# Shaping a nanobody interface on ribosomal protein uS11

The target is uS11, a protein of the small ribosomal subunit of *Thermosipho melanesiensis*. The site considered here is a surface of β-strands, bordered by loops and helices, that mixes hydrophobic, polar and charged side chains.

Target sequence: MAKKTRRVVKRKKKIAVDHGVVHIKSSYNNTIITLTDPDGKVITWGSGGTAGFQGTRKGTPYAAQLAADQVAKEAVKLGIKKVDILVKGPGSGREAAIRTFQAAGLEIGTIKDVTPIPFNGCRPKKKRV

Starting nanobody: EVQLVESGGGLVQPGRSLTLSCAASGFTFSNAYMGWYRQAPGKQRELVAAINSDYARYIDSVRGRFTISRDNAKNSIYLQMNSLRPEDTALYYCARVDIDIESGKITIYWGQGTQVTVSS

In silico complex, binder last:
């Protein structure tokens, strides 16, 4: 027996939008923030450009903060309660973006750094002597 | 070649309604992330609404007044604009937005735009 439901109409298959995934791609020149559902479908996005910055200023922590705020506001309006965060890249905007999502009132699940290890990454010569 | 052709713009009085249409060709439409952007004089182009197969998005100033929809059989998206205000006056563009999550690259394909003017 299905649970009794009081809502009459569902026009469309409802994706469970209460849980999202935030993909933060942080580079020297920009921070790109993409919100997806658990299946990877894009819900919305923000970047240094959508925050109104141009050139290398798109990679600044402030641009990343504003872009993240744009995405977080949309997540809340959709009824998303919890997000997991995947962070990629070395740029300075990644910490600012993460803090913005933490501050937005969304429950933060996991935070994972998925930055690939460089293909030709030689170990730096570190000597204690 | 991606082609996006907008229609339905015009001059309307405040409080009235207008429906914009965008006919798309040159790509697989059913899975595309599509949107409407607008550009008022002297301002940057801004997103208004966007839609994929499952989700619709709106900026705050149009939420509750505008409705984006898609018809995959006609390769078209629409923007129903109700309760129009003078600040909605802009050139409205249909767009296809390609977002590559892995690289973070965003590419936008634009139509030529259709003018909406809201004035008494």
């Amino acid at each position: 027996m299905a649970k009794k439901t009081r809502r009459v109409v569902k026009r469309k298959k409802k994706i469970a939008v209460d849980h999202g995934v935030v993909h933060i791609k942080s580079s020297y020149n920009n921070t790109i923030i993409t919100l997806t559902d658990p299946d990877g479908k894009v819900i919305t996005w923000g970047s240094g450009g959508t925050a109104g910055f141009q050139g290398t200023r798109k990679g600044t922590p402030y641009a990343a903060q504003l872009a993240a705020d744009q995405v977080a506001k949309e997540a809340v309006k959709l009824g998303i309660k919890k997000v997991d965060i995947l962070v990629k890249g070395p740029g300075s905007g990644r910490e600012a973006a993460i803090r913005t999502f933490q501050a937005a009132g969304l429950e933060i699940g996991t935070i994972k750094d998925v930055t690939p290890i460089p293909f030709n990454g030689c170990r730096p010569k570190k000597k204690r002597v | 070649e991606v082609q996006l052709v907008e229609s339905g713009g015009g001059l309307v009085q405040p409080g009235r309604s207008l429906t914009l249409s965008c006919a798309a060709s040159g790509f697989t439409f059913s899975n595309a992330y599509m949107g409407w952007y607008r550009q008022a004089p002297g301002k940057q182009r801004e997103l208004v609404a966007a839609i994929n197969s499952d989700y619709a998005r709106y900026i705050d100033s149009v939420r509750g007044r505008f409705t984006i929809s898609r018809d995959n059989a006609k390769n078209s998206i629409y923007l129903q604009m109700n309760s129009l205000r003078p600040e909605d006056t802009a050139l409205y563009y249909c767009a296809r937005v390609d977002i590559d999550i892995e690289s973070g690259k965003i590419t936008i394909y634009w139509g030529q735009g259709t003018q909406v003017t809201v004035s008494s």

Each chain is numbered sequentially, not by an antibody scheme. All structures and binding outcomes below come from computation rather than experiment. Each candidate mutates the running best, initially the starting nanobody.

## CDR1, CDR2 and the strand around target I43

The first candidate carries Y55W in CDR2, where the tyrosine lies against target I15, V17, D37 and I43 and hydrogen-bonds to D37. Predicted binding is about the same, and the starting design stays. The tryptophan keeps target D37 and I43 but shifts toward K13, K14 and D18, apparently trading one set of contacts for a comparable one.

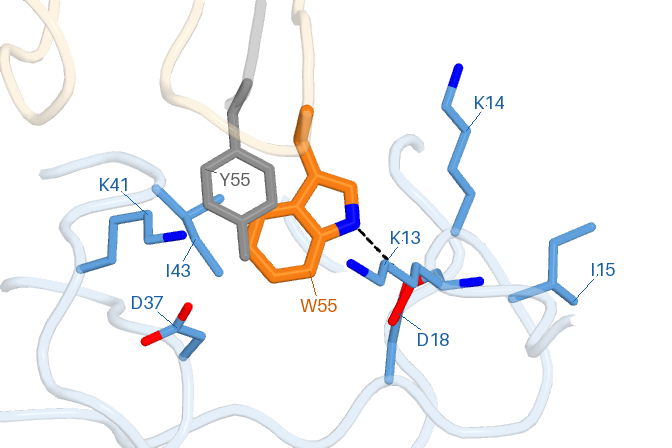
Y55W near target K13, K14, D18, D37 and I43, with the old side chain gray, the new one orange and target residues blue. Only one of the repeated predictions is pictured each time, with dashes for its possible hydrogen bonds; some don't hold up in repeat predictions, and the text doesn't count them.

In Y33W+R57K, the CDR1 tyrosine being replaced touches target V42 and bonds to the I43 backbone, while the CDR2 arginine rests on target T44 and pairs with E74. This candidate is expected to be a stronger binder and becomes the running best. Binder W33 covers target V42, I43 and W45, and binder K57 lies on W45, hydrogen-bonding to its backbone and to target T44. Fuller engagement of this strand probably helps, though neither mutation can be credited alone.

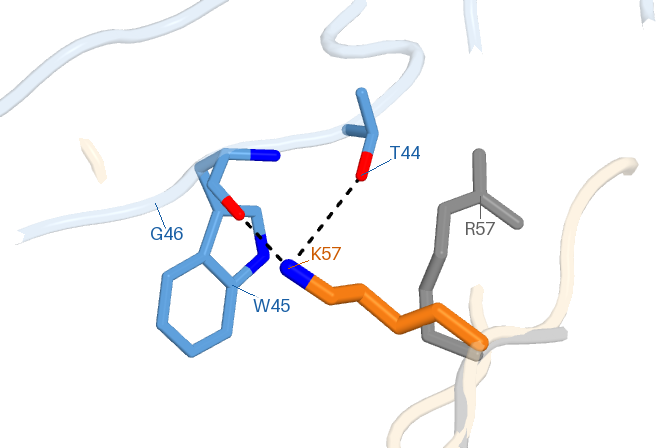
R57K beside target T44, W45 and G46, with the old binder laid onto the new pose.

## The CDR3 tip and the CDR2 flank

G104Q adds a side chain where CDR3 only grazes target K25. Expected binding changes little, so glycine remains. The glutamine reaches target K25 and K88 and bonds to the K25 backbone, but the cost of ordering and desolvating it may cancel the gain.

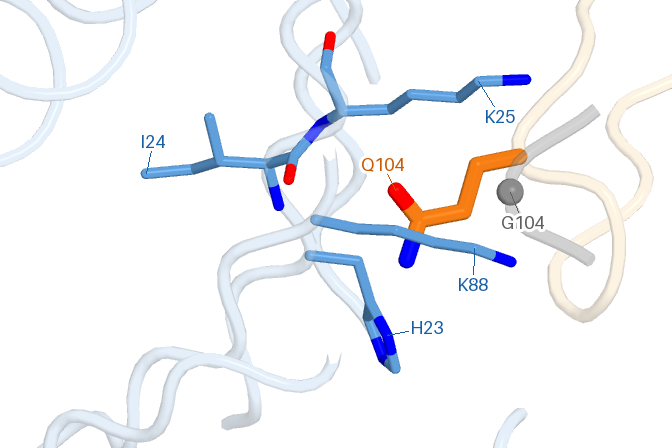
G104Q with target H23, I24, K25 and K88.

Y55I replaces a tyrosine that now rests only on target I43. The result is expected to be a weaker binder and is set aside. Isoleucine keeps that contact, while binder S53 loses a hydrogen bond to target K41. A β-branched residue may seat the loop differently from an aromatic one, although its own contacts do not explain the decline.

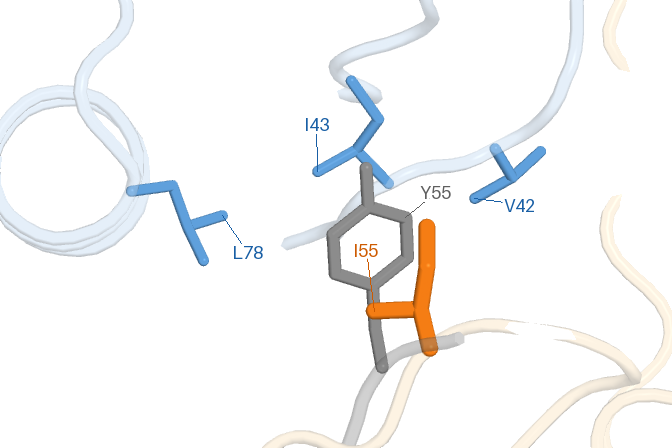
Y55I near target V42, I43 and L78.

I101Y+G104Y alters both the isoleucine lying across target H23, T34, T36 and V42 and the glycine beside target K25. A weaker binder is expected, and neither mutation is kept. Binder Y101 exchanges target T34 and V42 for G40 and K127, Y104 spreads over the target surface around K25, and binder W33 loses packing against V42 and I43. The added rings may displace the nanobody from the central strands.

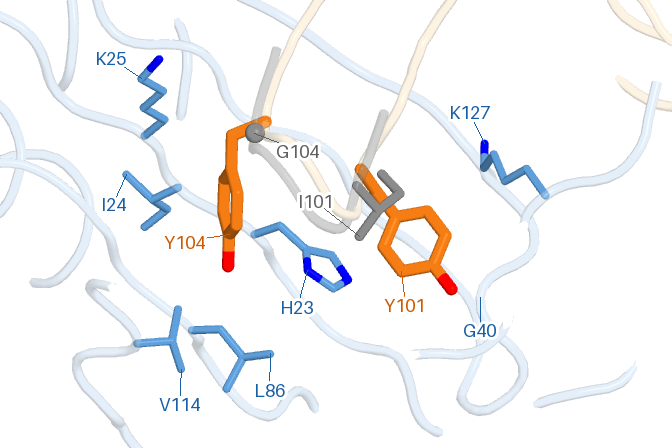
I101Y+G104Y among target H23, K25, G40, V114 and K127.

Y55N+K57F replaces the tyrosine on target I43 and the lysine bonded to target T44 and W45. This candidate is expected to be a far weaker binder and is dropped. Its placement is too uncertain to assign contacts. Phenylalanine cannot make lysine's side-chain hydrogen bonds and asparagine offers little hydrophobic surface, so either could contribute.

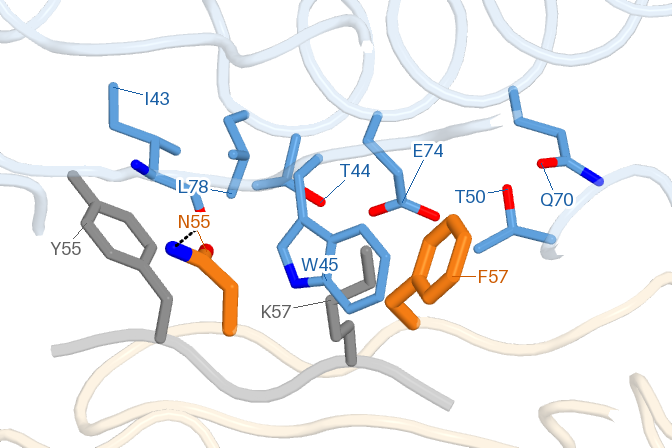
Y55N+K57F with target I43, T44, W45, E74 and L78.

## CDR3 around target H23 and K25

K105D reverses the charge of a binder residue with no stable target contact. The mutant is expected to be a stronger binder and takes over as the running best. Its aspartate forms a salt bridge with target K25. With no other mutation involved, the likely explanation is that an acid complements this basic patch, which lysine would tend to repel.

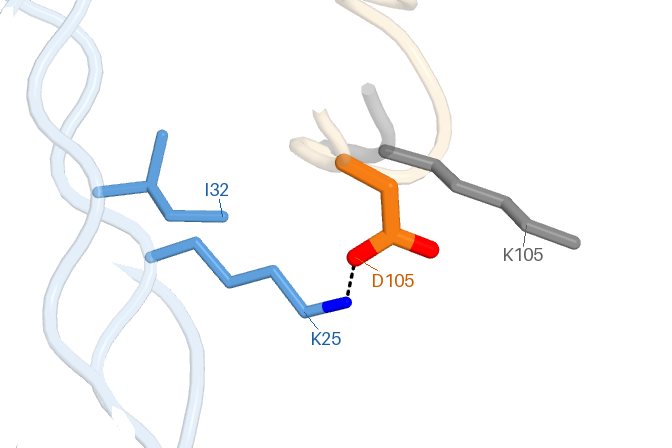
K105D beside target K25 and I32.

I101V+G104Q shortens the isoleucine spanning target H23, T34, T36 and V42 and replaces the glycine that brushes target K25 and I32. It is expected to be a much weaker binder, leaving the running best unchanged. Valine retains only target H23 and T36, while glutamine meets H23 and K25. Lost hydrophobic reach is a plausible cause, since G104Q alone makes little difference, but that comparison predates K105D.

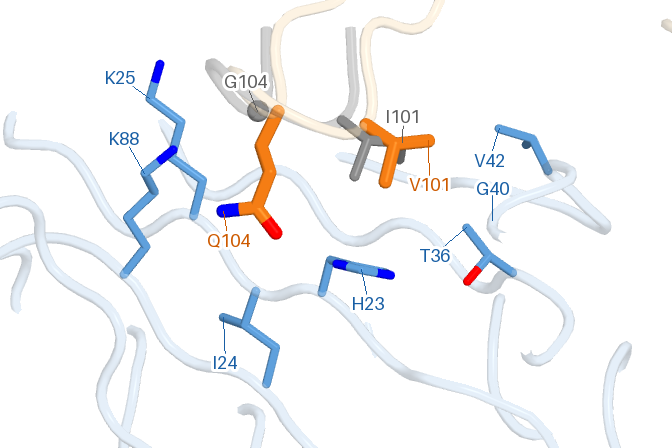
I101V+G104Q with target H23, K25, T36, V42 and K88.

S103R+G104Q combines the same glycine mutation with replacement of a serine whose backbone bonds to target K25. The pair is expected to give a weaker binder and is not retained. That bond survives and glutamine contacts target H23, K25 and K88, but hydrogen bonds from binder E102 to target K88 and binder N52 to target V42 disappear. Added positive charge may suit this lysine-bearing patch poorly, though the arginine is not tested alone.

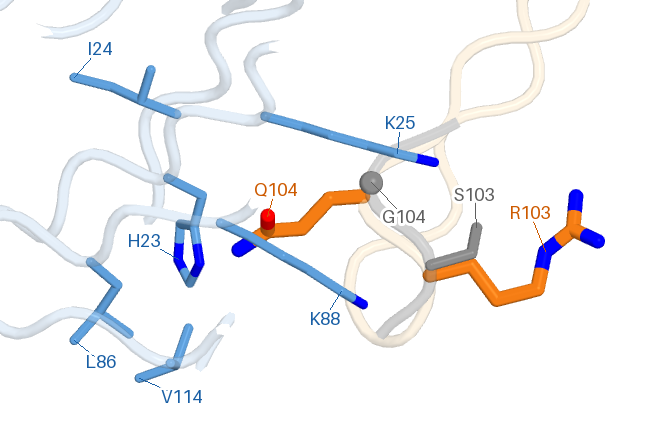
S103R+G104Q near target H23, K25, K88 and V114.

## The surface around target W45

V97M+I101L changes the CDR3 valine on target W45 and the isoleucine on target H23, T34, T36 and V42. The candidate is expected to bind about as well as the running best, which stays in place. Methionine still meets target W45, and leucine keeps H23, T34 and T36. Unlike valine and tyrosine, leucine preserves the T34 contact, which may explain why it is tolerated.

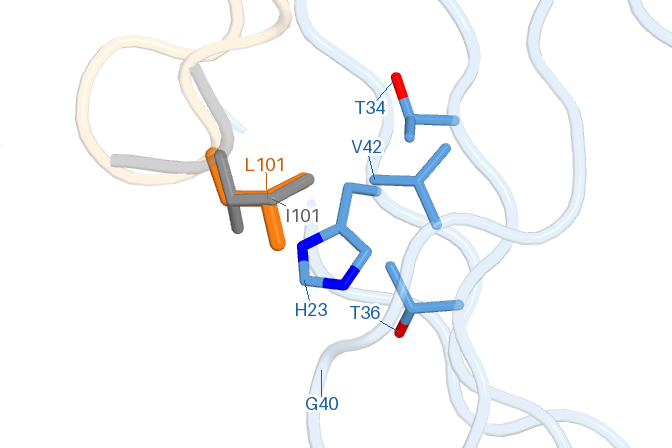
I101L against target H23, T34, T36, G40 and V42.

W33I+N52I replaces two residues that hydrogen-bond to the target V42 backbone, the tryptophan also covering V42, I43 and W45. Together they are expected to make a stronger binder, and both mutations are carried forward. Binder I33 touches target V42 and W45, with binder I52 joining it on W45. Binder Y55 and K57 now engage target E74, although the salt bridges of binder D54 and R63 are lost. Aliphatic packing around the target tryptophan and the resettled CDR2 plausibly outweigh the losses.

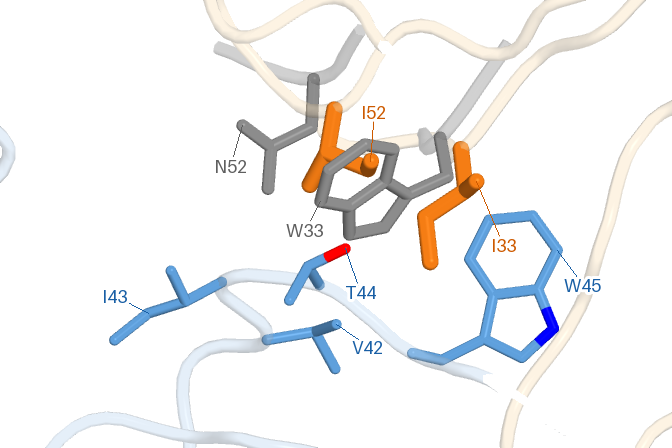
W33I+N52I along target V42, I43, T44 and W45.

I99P changes a CDR3 isoleucine that bridges target T34 and W45. Here the expectation is a weaker binder, so isoleucine is kept. Proline touches target V42 instead, and binder I52 also leaves W45. Its short ring and constrained backbone probably disturb the hydrophobic cluster.

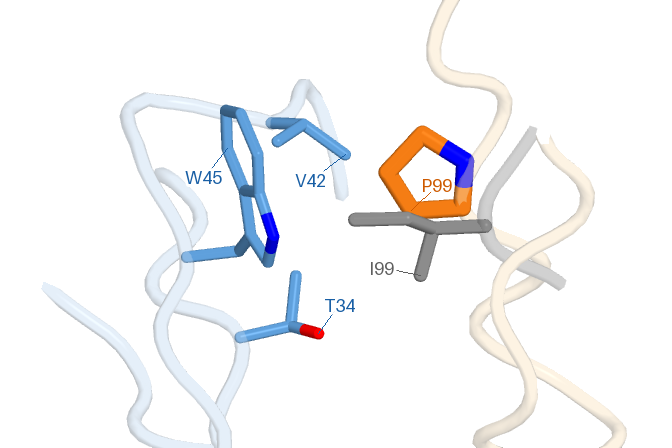
I99P with target T34, V42 and W45.

## The rim of the site

Y55H+S103W replaces the tyrosine now lying on target T44, E74 and L78 and bonded to E74, along with the serine whose backbone binds target K25. Neither a stronger nor a weaker binder is expected, and the running best stands. Histidine contacts target I15, I43 and L78, while tryptophan keeps the backbone bond and reaches target R128. These gains may be offset as binder K57 loses target E74 and binder I101 loses T36 and V42.

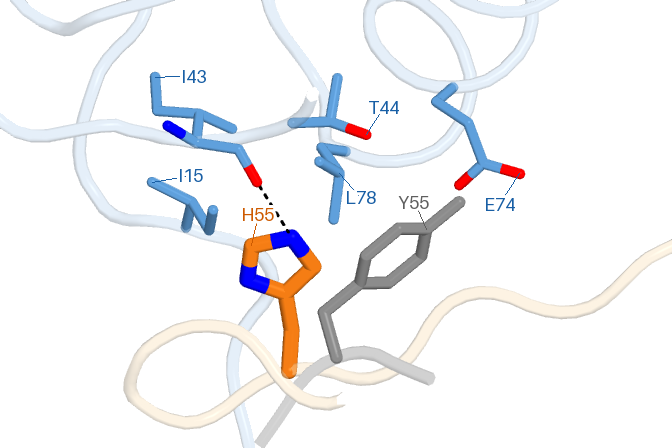
Y55H among target I15, I43, T44, E74 and L78.

S53E+G104E places acids at a serine that skims target K41 and a glycine that skims target K25 and I32. Expected binding is essentially unchanged, and the pair is not adopted. Binder E53 forms a salt bridge with target K41, and binder E104 hydrogen-bonds to target H23. Packing on target T34 and V42 thins, however, perhaps cancelling the polar gains.

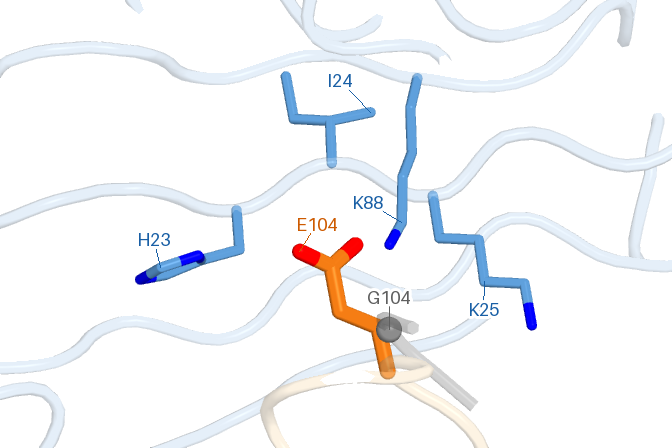
G104E beside target H23, I24, K25 and K88.

## The interface as a whole

The best design overall carries Y33I+N52I+R57K+K105D relative to the start. It is expected to be a far stronger binder than the starting nanobody, although confidence in its modelled interface is only moderate.

Final sequence: EVQLVESGGGLVQPGRSLTLSCAASGFTFSNAIMGWYRQAPGKQRELVAAIISDYAKYIDSVRGRFTISRDNAKNSIYLQMNSLRPEDTALYYCARVDIDIESGDITIYWGQGTQVTVSS

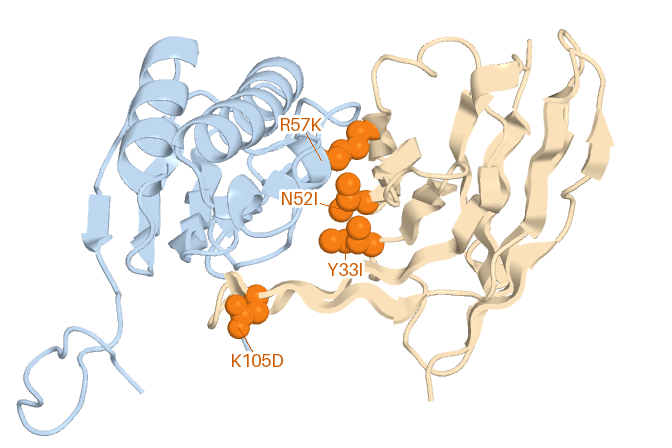
The final complex, with the target pale blue, the binder pale orange and side chains that differ from the start as orange spheres.

The predictions favor a hydrophobic center, with binder I33, A50, I52, V97, I99 and I106 gathered around target W45. At binder position 101, they favor an aliphatic side chain of isoleucine or leucine size that reaches target H23, T34 and T36.

Around that center, they favor lysine at binder 57 for target T44, W45 and E74, an aromatic residue at binder 55, and aspartate at binder 105 facing target K25. The backbones of binder E102 and S103 add hydrogen bonds to target K88 and K25.

The predictions argue against proline at binder 99 and isoleucine at 55. On the less direct evidence of paired mutations, they also discourage valine or tyrosine at 101, arginine at 103, and Y55N+K57F. Glycine suffices at 104, where larger residues add contacts without yielding a candidate predicted to bind more strongly.